Q: What chemical problem does this site pose for a nanobody?

A: The target, ribosome hibernation promoting factor from Aeoliella, offers a beta sheet flanked by a helix. Nonpolar side chains lie among charged ones, so a binder must cover the former without burying the latter unpartnered.

Q: Here are the sequences, each numbered sequentially rather than by an antibody scheme.

Target: MQVRVSTRHGHLSEASKEKITKKVEKLRRLFDRLNDIQVVVDLKDEHNPIVEVQASAEKAKDFVASEKSTEMMAALDLVLDKLEKQLRRYKEKVVERHRDRDREGRQAESEYTADEEE

Starting nanobody: EVQLVESGGGLVQAGDSLRLSCTASGRTSDRLYTAWFRQAPGKEREFVSVISRISGRTDYADSVRGRFSISADSAKNTVYLQMNSLKPEDTAVYYCAVLDIGLSGILSDPDNYDHWGQGTQVTVSS

The predicted pose of the binder on its target:
């Protein structure tokens, strides 16, 4: 998994970028197929920074969230909470389909037939 | 509220190029992602391309990657879709859509977009 932190219309210290990277790394624990995470901090309004995070997974859709806050790290925390919720919901759907397919691997014809009859 | 107007559609021949425009008006400062979707008759709305106003990053559906290019002109509040090497299967109504700051989701899922234009017809003849 690759994490990239960049800024627009301003500058972040290496210490701030490292803080951001460490917070973002927790997403790897939630969804191990993540291969790229990009964080962009827009400082055009230094008093109201915008944080955008895009999480990309192999063979899956991109997950995105953004927030504006008076504090950059607060915006990041809100973004990460949103992404965590999205990733948990996606992971649960994948697990449910796998479990349902395993049970329905023995009943696959009946399920597909029932769906078509609806 | 933000309002979106698409333009630039029309009838073209296979292999031609066309440039669509999506101009935003009203409250545009909250607009974060602008996407193009398309819908052919009898089909579901399909993701085409997206651009982030903040990062400038773009993404494309596999069916259009390498042929279509999305760009933005922030001074005009306009997002463009340059469509090259058009094929009859590109025939559809093209919609632009916006996802605002503070919202989240999968960029290719039309259900995550808050604001939509009325659409512009693109017809590609053989």
């Amino acid at each position: 998994m690759q994490v990239r932190v960049s800024t627009r219309h301003g500058h972040l210290s290496e210490a701030s970028k490292e803080k951001i990277t460490k917070k973002v790394e927790k997403l790897r624990r939630l969804f191990d197929r993540l291969n790229d995470i990009q964080v962009v901090v827009d400082l055009k309004d230094e008093h109201n920074p915008i944080v955008e995070v895009q999480a990309s997974a192999e063979k899956a859709k991109d997950f995105v969230a953004s927030e504006k806050s008076t504090e950059m790290m607060a915006a990041l925390d809100l973004v990460l909470d949103k992404l965590e919720k999205q990733l948990r919901r996606y992971k649960e759907k994948v697990v449910e389909r796998h479990r349902d397919r395993d049970r329905e691997g023995r009943q696959a014809e009946s399920e597909y037939t029932a769906d078509e009859e609806e | 509220e933000v309002q979106l107007v698409e333009s630039g559609g029309g009838l073209v021949q296979a292999g031609d190029s066309l440039r669509l425009s999506c101009t935003a008006s009203g409250r545009t400062s909250d607009r974060l992602y602008t996407a193009w979707f398309r819908q052919a008759p009898g089909k579901e709305r399909e993701f085409v391309s997206v651009i982030s106003r903040i990062s400038g990053r773009t993404d494309y559906a596999d069916s259009v990657r390498g042929r279509f290019s999305i760009s933005a002109d922030s001074a005009k509040n306009t997002v463009y879709l340059q469509m090259n090497s058009l094929k009859p299967e590109d025939t559809a109504v093209y919609y632009c859509a916006v996802l605002d700051i503070g919202l989240s989701g999968i960029l290719s899922d039309p259900d995550n977009y808050d604001h939509w234009g009325q659409g512009t017809q693109v017809t590609v003849s053989s």

What kind of evidence is there?

A: Structures and binding outcomes alike are computer predictions, not measurements. Each variant is compared with the parent sequence, the best design so far.

Q: In the binder's CDR1, R31 has no stable contact and L32 grazes target S66. Is R31P/L32H tolerated without loss of affinity?

A: Yes, and predicted affinity even improves, so both mutations are kept. H32 packs against target I50, while P31 stays off the target. The added packing or a stiffer loop could be responsible.

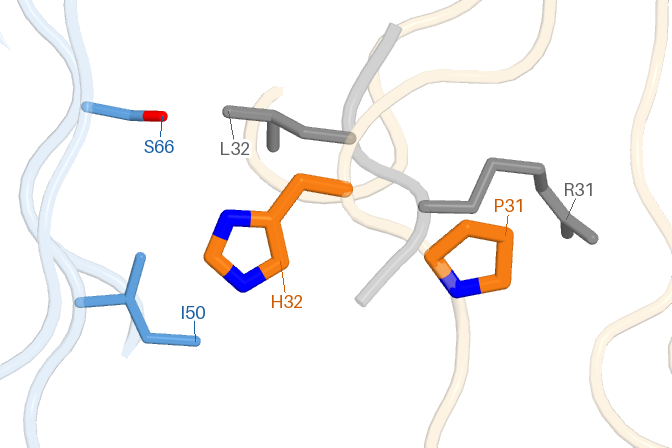
R31P/L32H with target I50 and S66, showing old side chains in gray, new ones in orange and target residues in blue. Only one of the repeated predictions is pictured each time, with dashes for its possible hydrogen bonds; the text goes by what most predictions agree on, which may be fewer bonds.

Q: Binder Y33 packs on target E52 and hydrogen-bonds to it and S66. Up, down, or flat after Y33A?

A: Up, in the prediction, and it is kept. Alanine makes no lasting contact, but binder H32 leaves I50 to pack against and hydrogen-bond with E52, and binder D30 gains a salt bridge to target K68. Removing the ring may let the loop resettle.

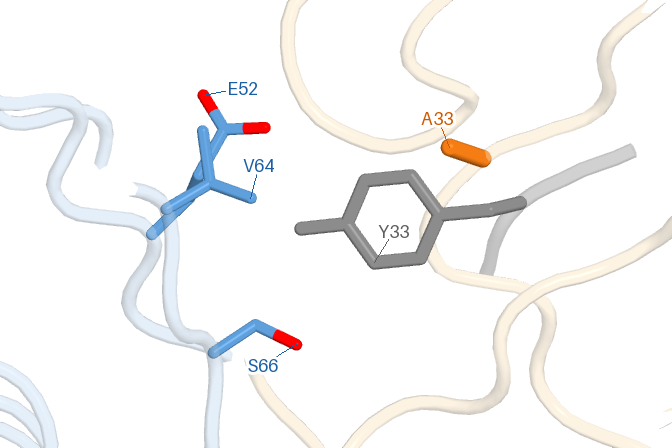
Y33A with target E52, V64 and S66.

Q: In CDR2, I54 packs on target I50 and E52, its backbone bonding to R8, while R57 packs and hydrogen-bonds with target Q38. After I54N/R57Y, how well does the nanobody bind?

A: Probably far less well, so the parent sequence stays. No reliable pose emerges. Losing nonpolar cover over I50 may hurt, but either mutation could be responsible.

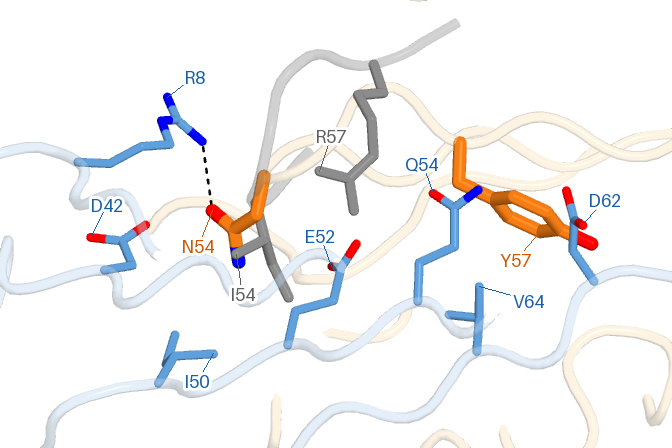
I54N/R57Y with target R8, I50, E52 and Q54.

Q: I54F/L103V changes that same isoleucine and CDR3's L103, which brushes target A65, S66 and K82. Does it bind more or less avidly?

A: Far less avidly, the model suggests, and both are dropped. The binder cannot be placed confidently. Both replacements are nonpolar, so shape may be the problem at either position.

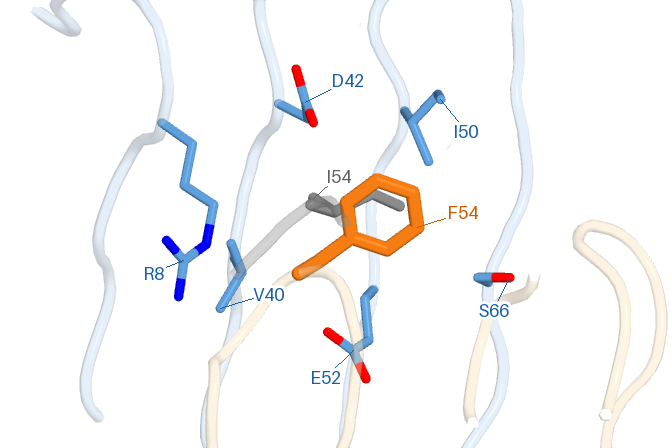
I54F with target V40, I50 and E52.

Q: Binder G102 hydrogen-bonds to the backbone of target S66 and to K82, and L107 rests on target V64. Is G102M/L107I tolerated?

A: No, predicted affinity falls sharply, and neither is kept. Without a dependable pose, the cause is uncertain. Glycine may allow a close backbone approach that methionine obstructs, though L107I could also matter.

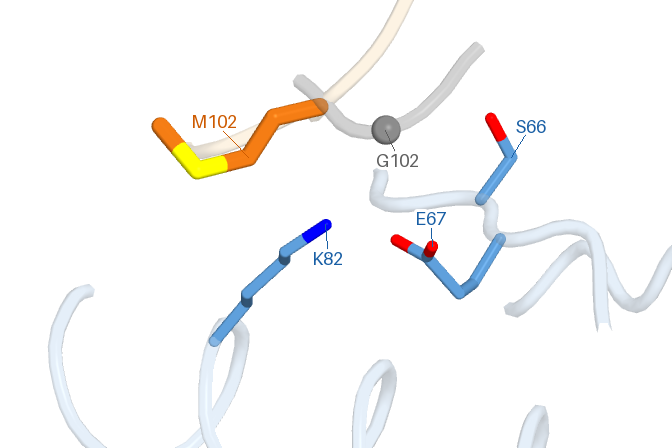
G102M laid onto the parent's pose, with target S66, E67 and K82.

Q: Neither A33 nor N112 of the binder holds a steady contact. Up, down, or flat after A33Y/N112S?

A: Predicted binding goes up, and both are kept. Y33 packs on target V64 and now hydrogen-bonds to Q54, S112 makes no stable contact, and binder L107 gains a backbone bond to target D62. Since removing tyrosine helped earlier, its value may depend on its placement, or N112S may supply the gain.

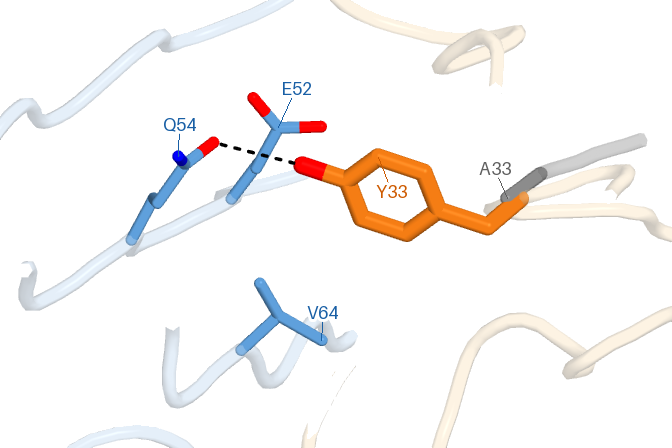
A33Y with target E52, Q54 and V64.

Q: Binder S104 packs on target A65 and K82 and hydrogen-bonds to Q86. How well does S104L bind?

A: Probably much less well, and it is dropped. Leucine touches K82 and Q86 but loses the hydrogen bond and the A65 contact. It may be too bulky for this spot between strand and helix.

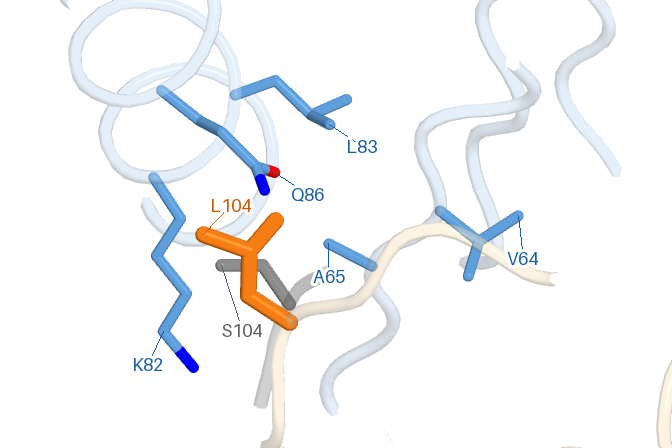
S104L with target A65, K82 and Q86.

Q: Binder Y33 contacts target Q54 and V64, and L103 pairs its backbone with target S66. More or less avid after Y33M/L103S?

A: More avid, the prediction says, and this becomes the parent sequence. M33 still covers V64, joined by binder H32, and binder R57 takes over bonding to Q54. S103 only skims the target. Flexible methionine may accommodate its neighbours better, but the two mutations' effects cannot be separated.

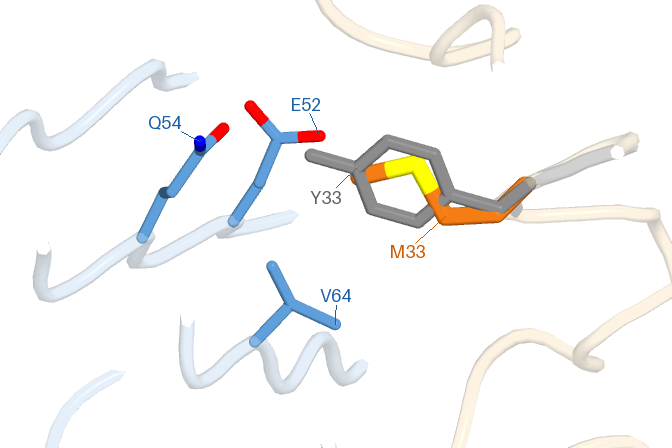
Y33M with target E52, Q54 and V64.

Q: Binder I106 lies against target F63. Is I106V tolerated?

A: Yes, with predicted affinity about unchanged, so the parent sequence stays. Valine also reaches F63, suggesting that isoleucine's extra carbon adds little.

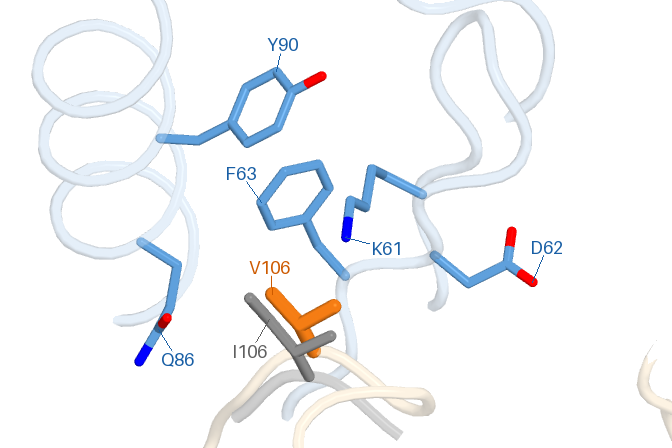
I106V with target F63 and its neighbours.

Q: Binder H32 hydrogen-bonds to target E52 and S66 and packs on them, V64 and A65. S103 makes only glancing contact. Up, down, or flat after H32P/S103L?

A: Down, as modelled, and both are dropped. P32 merely grazes S66, while L103 touches as lightly as serine did. Proline cannot supply histidine's side-chain hydrogen bonds, which probably explains the loss.

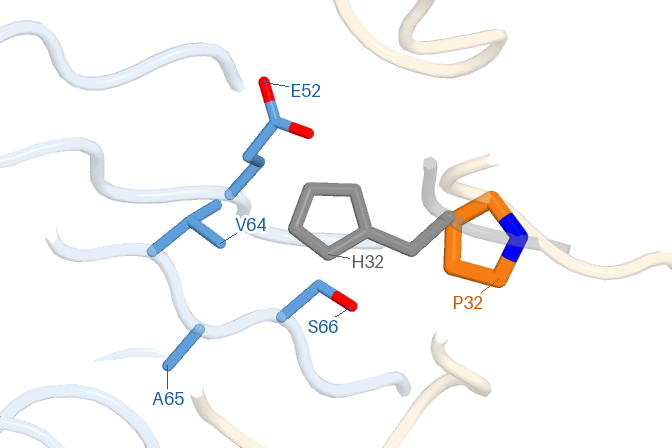
H32P with target E52, V64, A65 and S66.

Q: Binder I54 packs on target I50 and E52, and I101 on I50, S66 and E67. After I54D/I101T, how well does it bind?

A: Probably far less well, so neither is kept. D54 retains the backbone bond to R8 but sits near the target's acidic D42 and E52, and T101 touches only E67. Charge repulsion and an uncovered I50 are plausible causes.

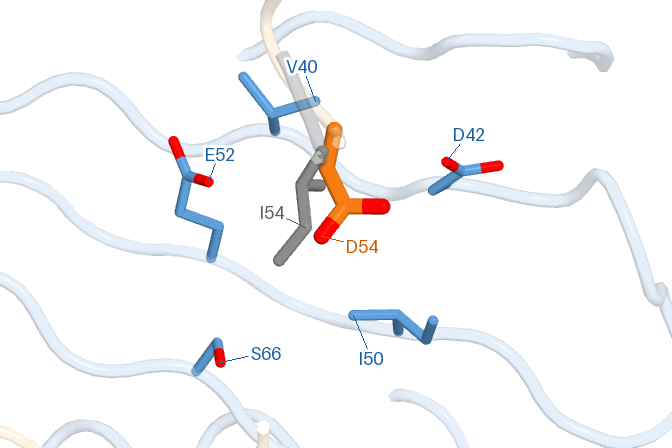
I54D with target D42, I50 and E52.

Q: H32R/M33Y replaces the histidine bonded to target E52 and S66 and the methionine on V64. More or less avid?

A: Less avid in the model, and the parent sequence stands. Y33 contacts E52 and V64, but R32 loses histidine's contacts and approaches the like-charged target K68. Tyrosine has appeared in an improved variant, making arginine the likelier cause.

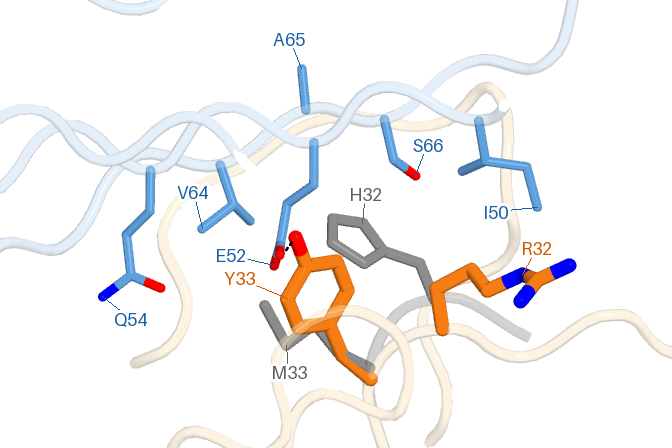
H32R/M33Y with target E52, V64 and S66.

Q: Binder S55 packs on target V40 and hydrogen-bonds to E52 and, through its backbone, R8. R57 bonds to target Q38 and Q54. Is S55Y/R57Y tolerated?

A: No, predicted affinity drops, and both are discarded. Y55 packs on R8 and V40, and Y57 bonds to Q54, but the hydrogen bonds to R8, E52 and Q38 from these positions disappear. Ring packing apparently fails to replace them.

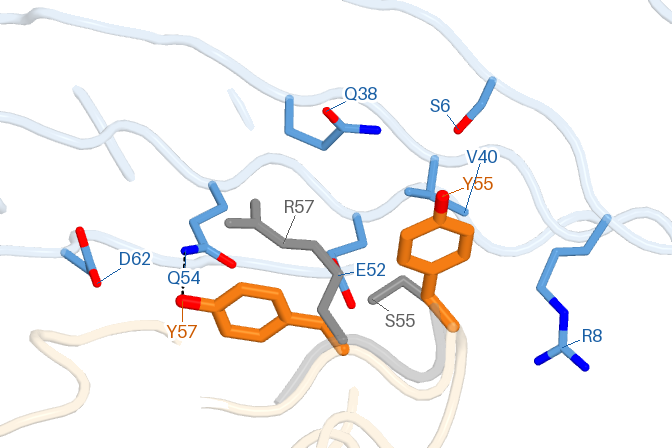
S55Y/R57Y with target R8, Q38, V40, E52 and Q54.

Q: Binder S104 still touches target A65 and K82 and bonds to Q86. Up, down, or flat after S104A?

A: Flat, by prediction, so serine stays. Alanine packs against all three without the hydrogen bond, suggesting that small size matters more than the hydroxyl.

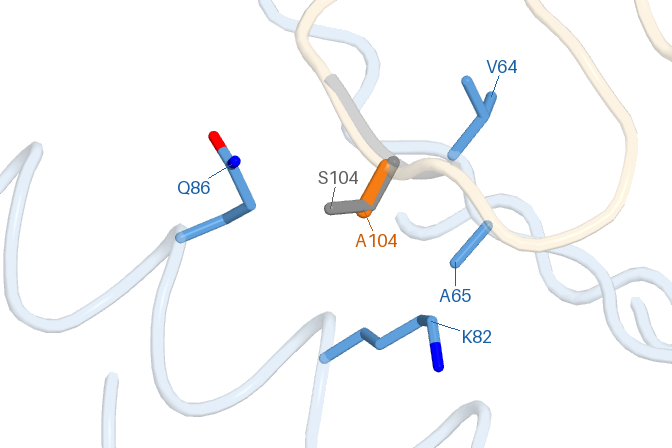
S104A with target A65, K82 and Q86.

Q: Binder D30 forms a salt bridge with target K68. How well does D30P bind?

A: Probably about as well as before, and the parent sequence stays. Proline makes no lasting contact, so the bridge may contribute little, as is common for exposed charge pairs.

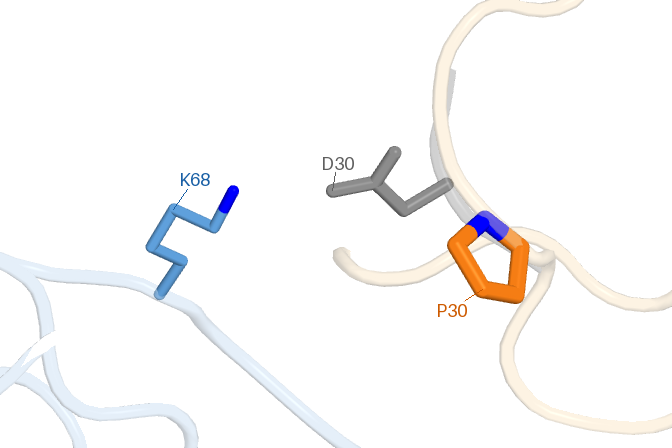
D30P with target K68.

Q: S104I/G105R changes the serine beside target Q86 and a glycine whose backbone pairs with target V64. More or less avid?

A: Far less avid, the model indicates, and neither is kept. I104 packs on A65, K82, L83 and Q86, and R105 keeps the backbone bond, but binder L107 loses its packing on target D62. Crowding at 104 would fit the leucine result, though arginine may contribute.

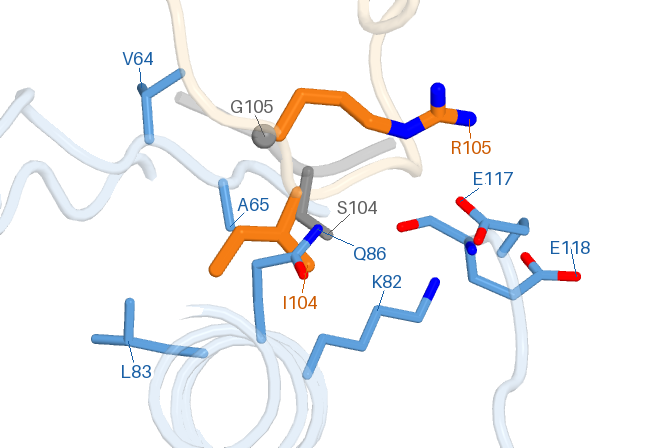
S104I/G105R with target V64, A65, K82, L83 and Q86.

Q: Which design is best overall?

A: The one carrying R31P/L32H/Y33M/L103S/N112S. It has a confidently modelled interface and is predicted to bind far better than the starting nanobody.

Its sequence is: EVQLVESGGGLVQAGDSLRLSCTASGRTSDPHMTAWFRQAPGKEREFVSVISRISGRTDYADSVRGRFSISADSAKNTVYLQMNSLKPEDTAVYYCAVLDIGSSGILSDPDSYDHWGQGTQVTVSS

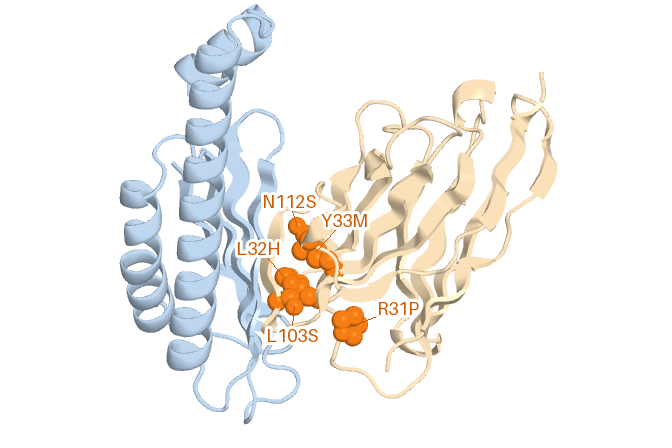
The final complex, with the target pale blue, the binder pale orange and side chains that differ from the start as orange spheres.

Q: What does this target want from a binder?

A: The predictions favor a CDR3 that runs along the target's strand, with binder G102, G105 and L107 bonding to the backbones of S66, V64 and D62. Position 104 should be small, serine or alanine, while isoleucine or valine at 106 can cover target F63.

They also favor polar partners for target E52, supplied by binder H32, S52 and S55, and R57 for target Q38 and Q54. Nonpolar cover comes from I54 and I101 over target I50, and M33 over V64. The salt bridge from D30 looks optional.

Bulk at 104 is the clearest thing to avoid. The predictions also caution against acid at 54, proline or arginine at 32, tyrosines at 55 and 57, and replacing G102, although that evidence comes only from paired mutations.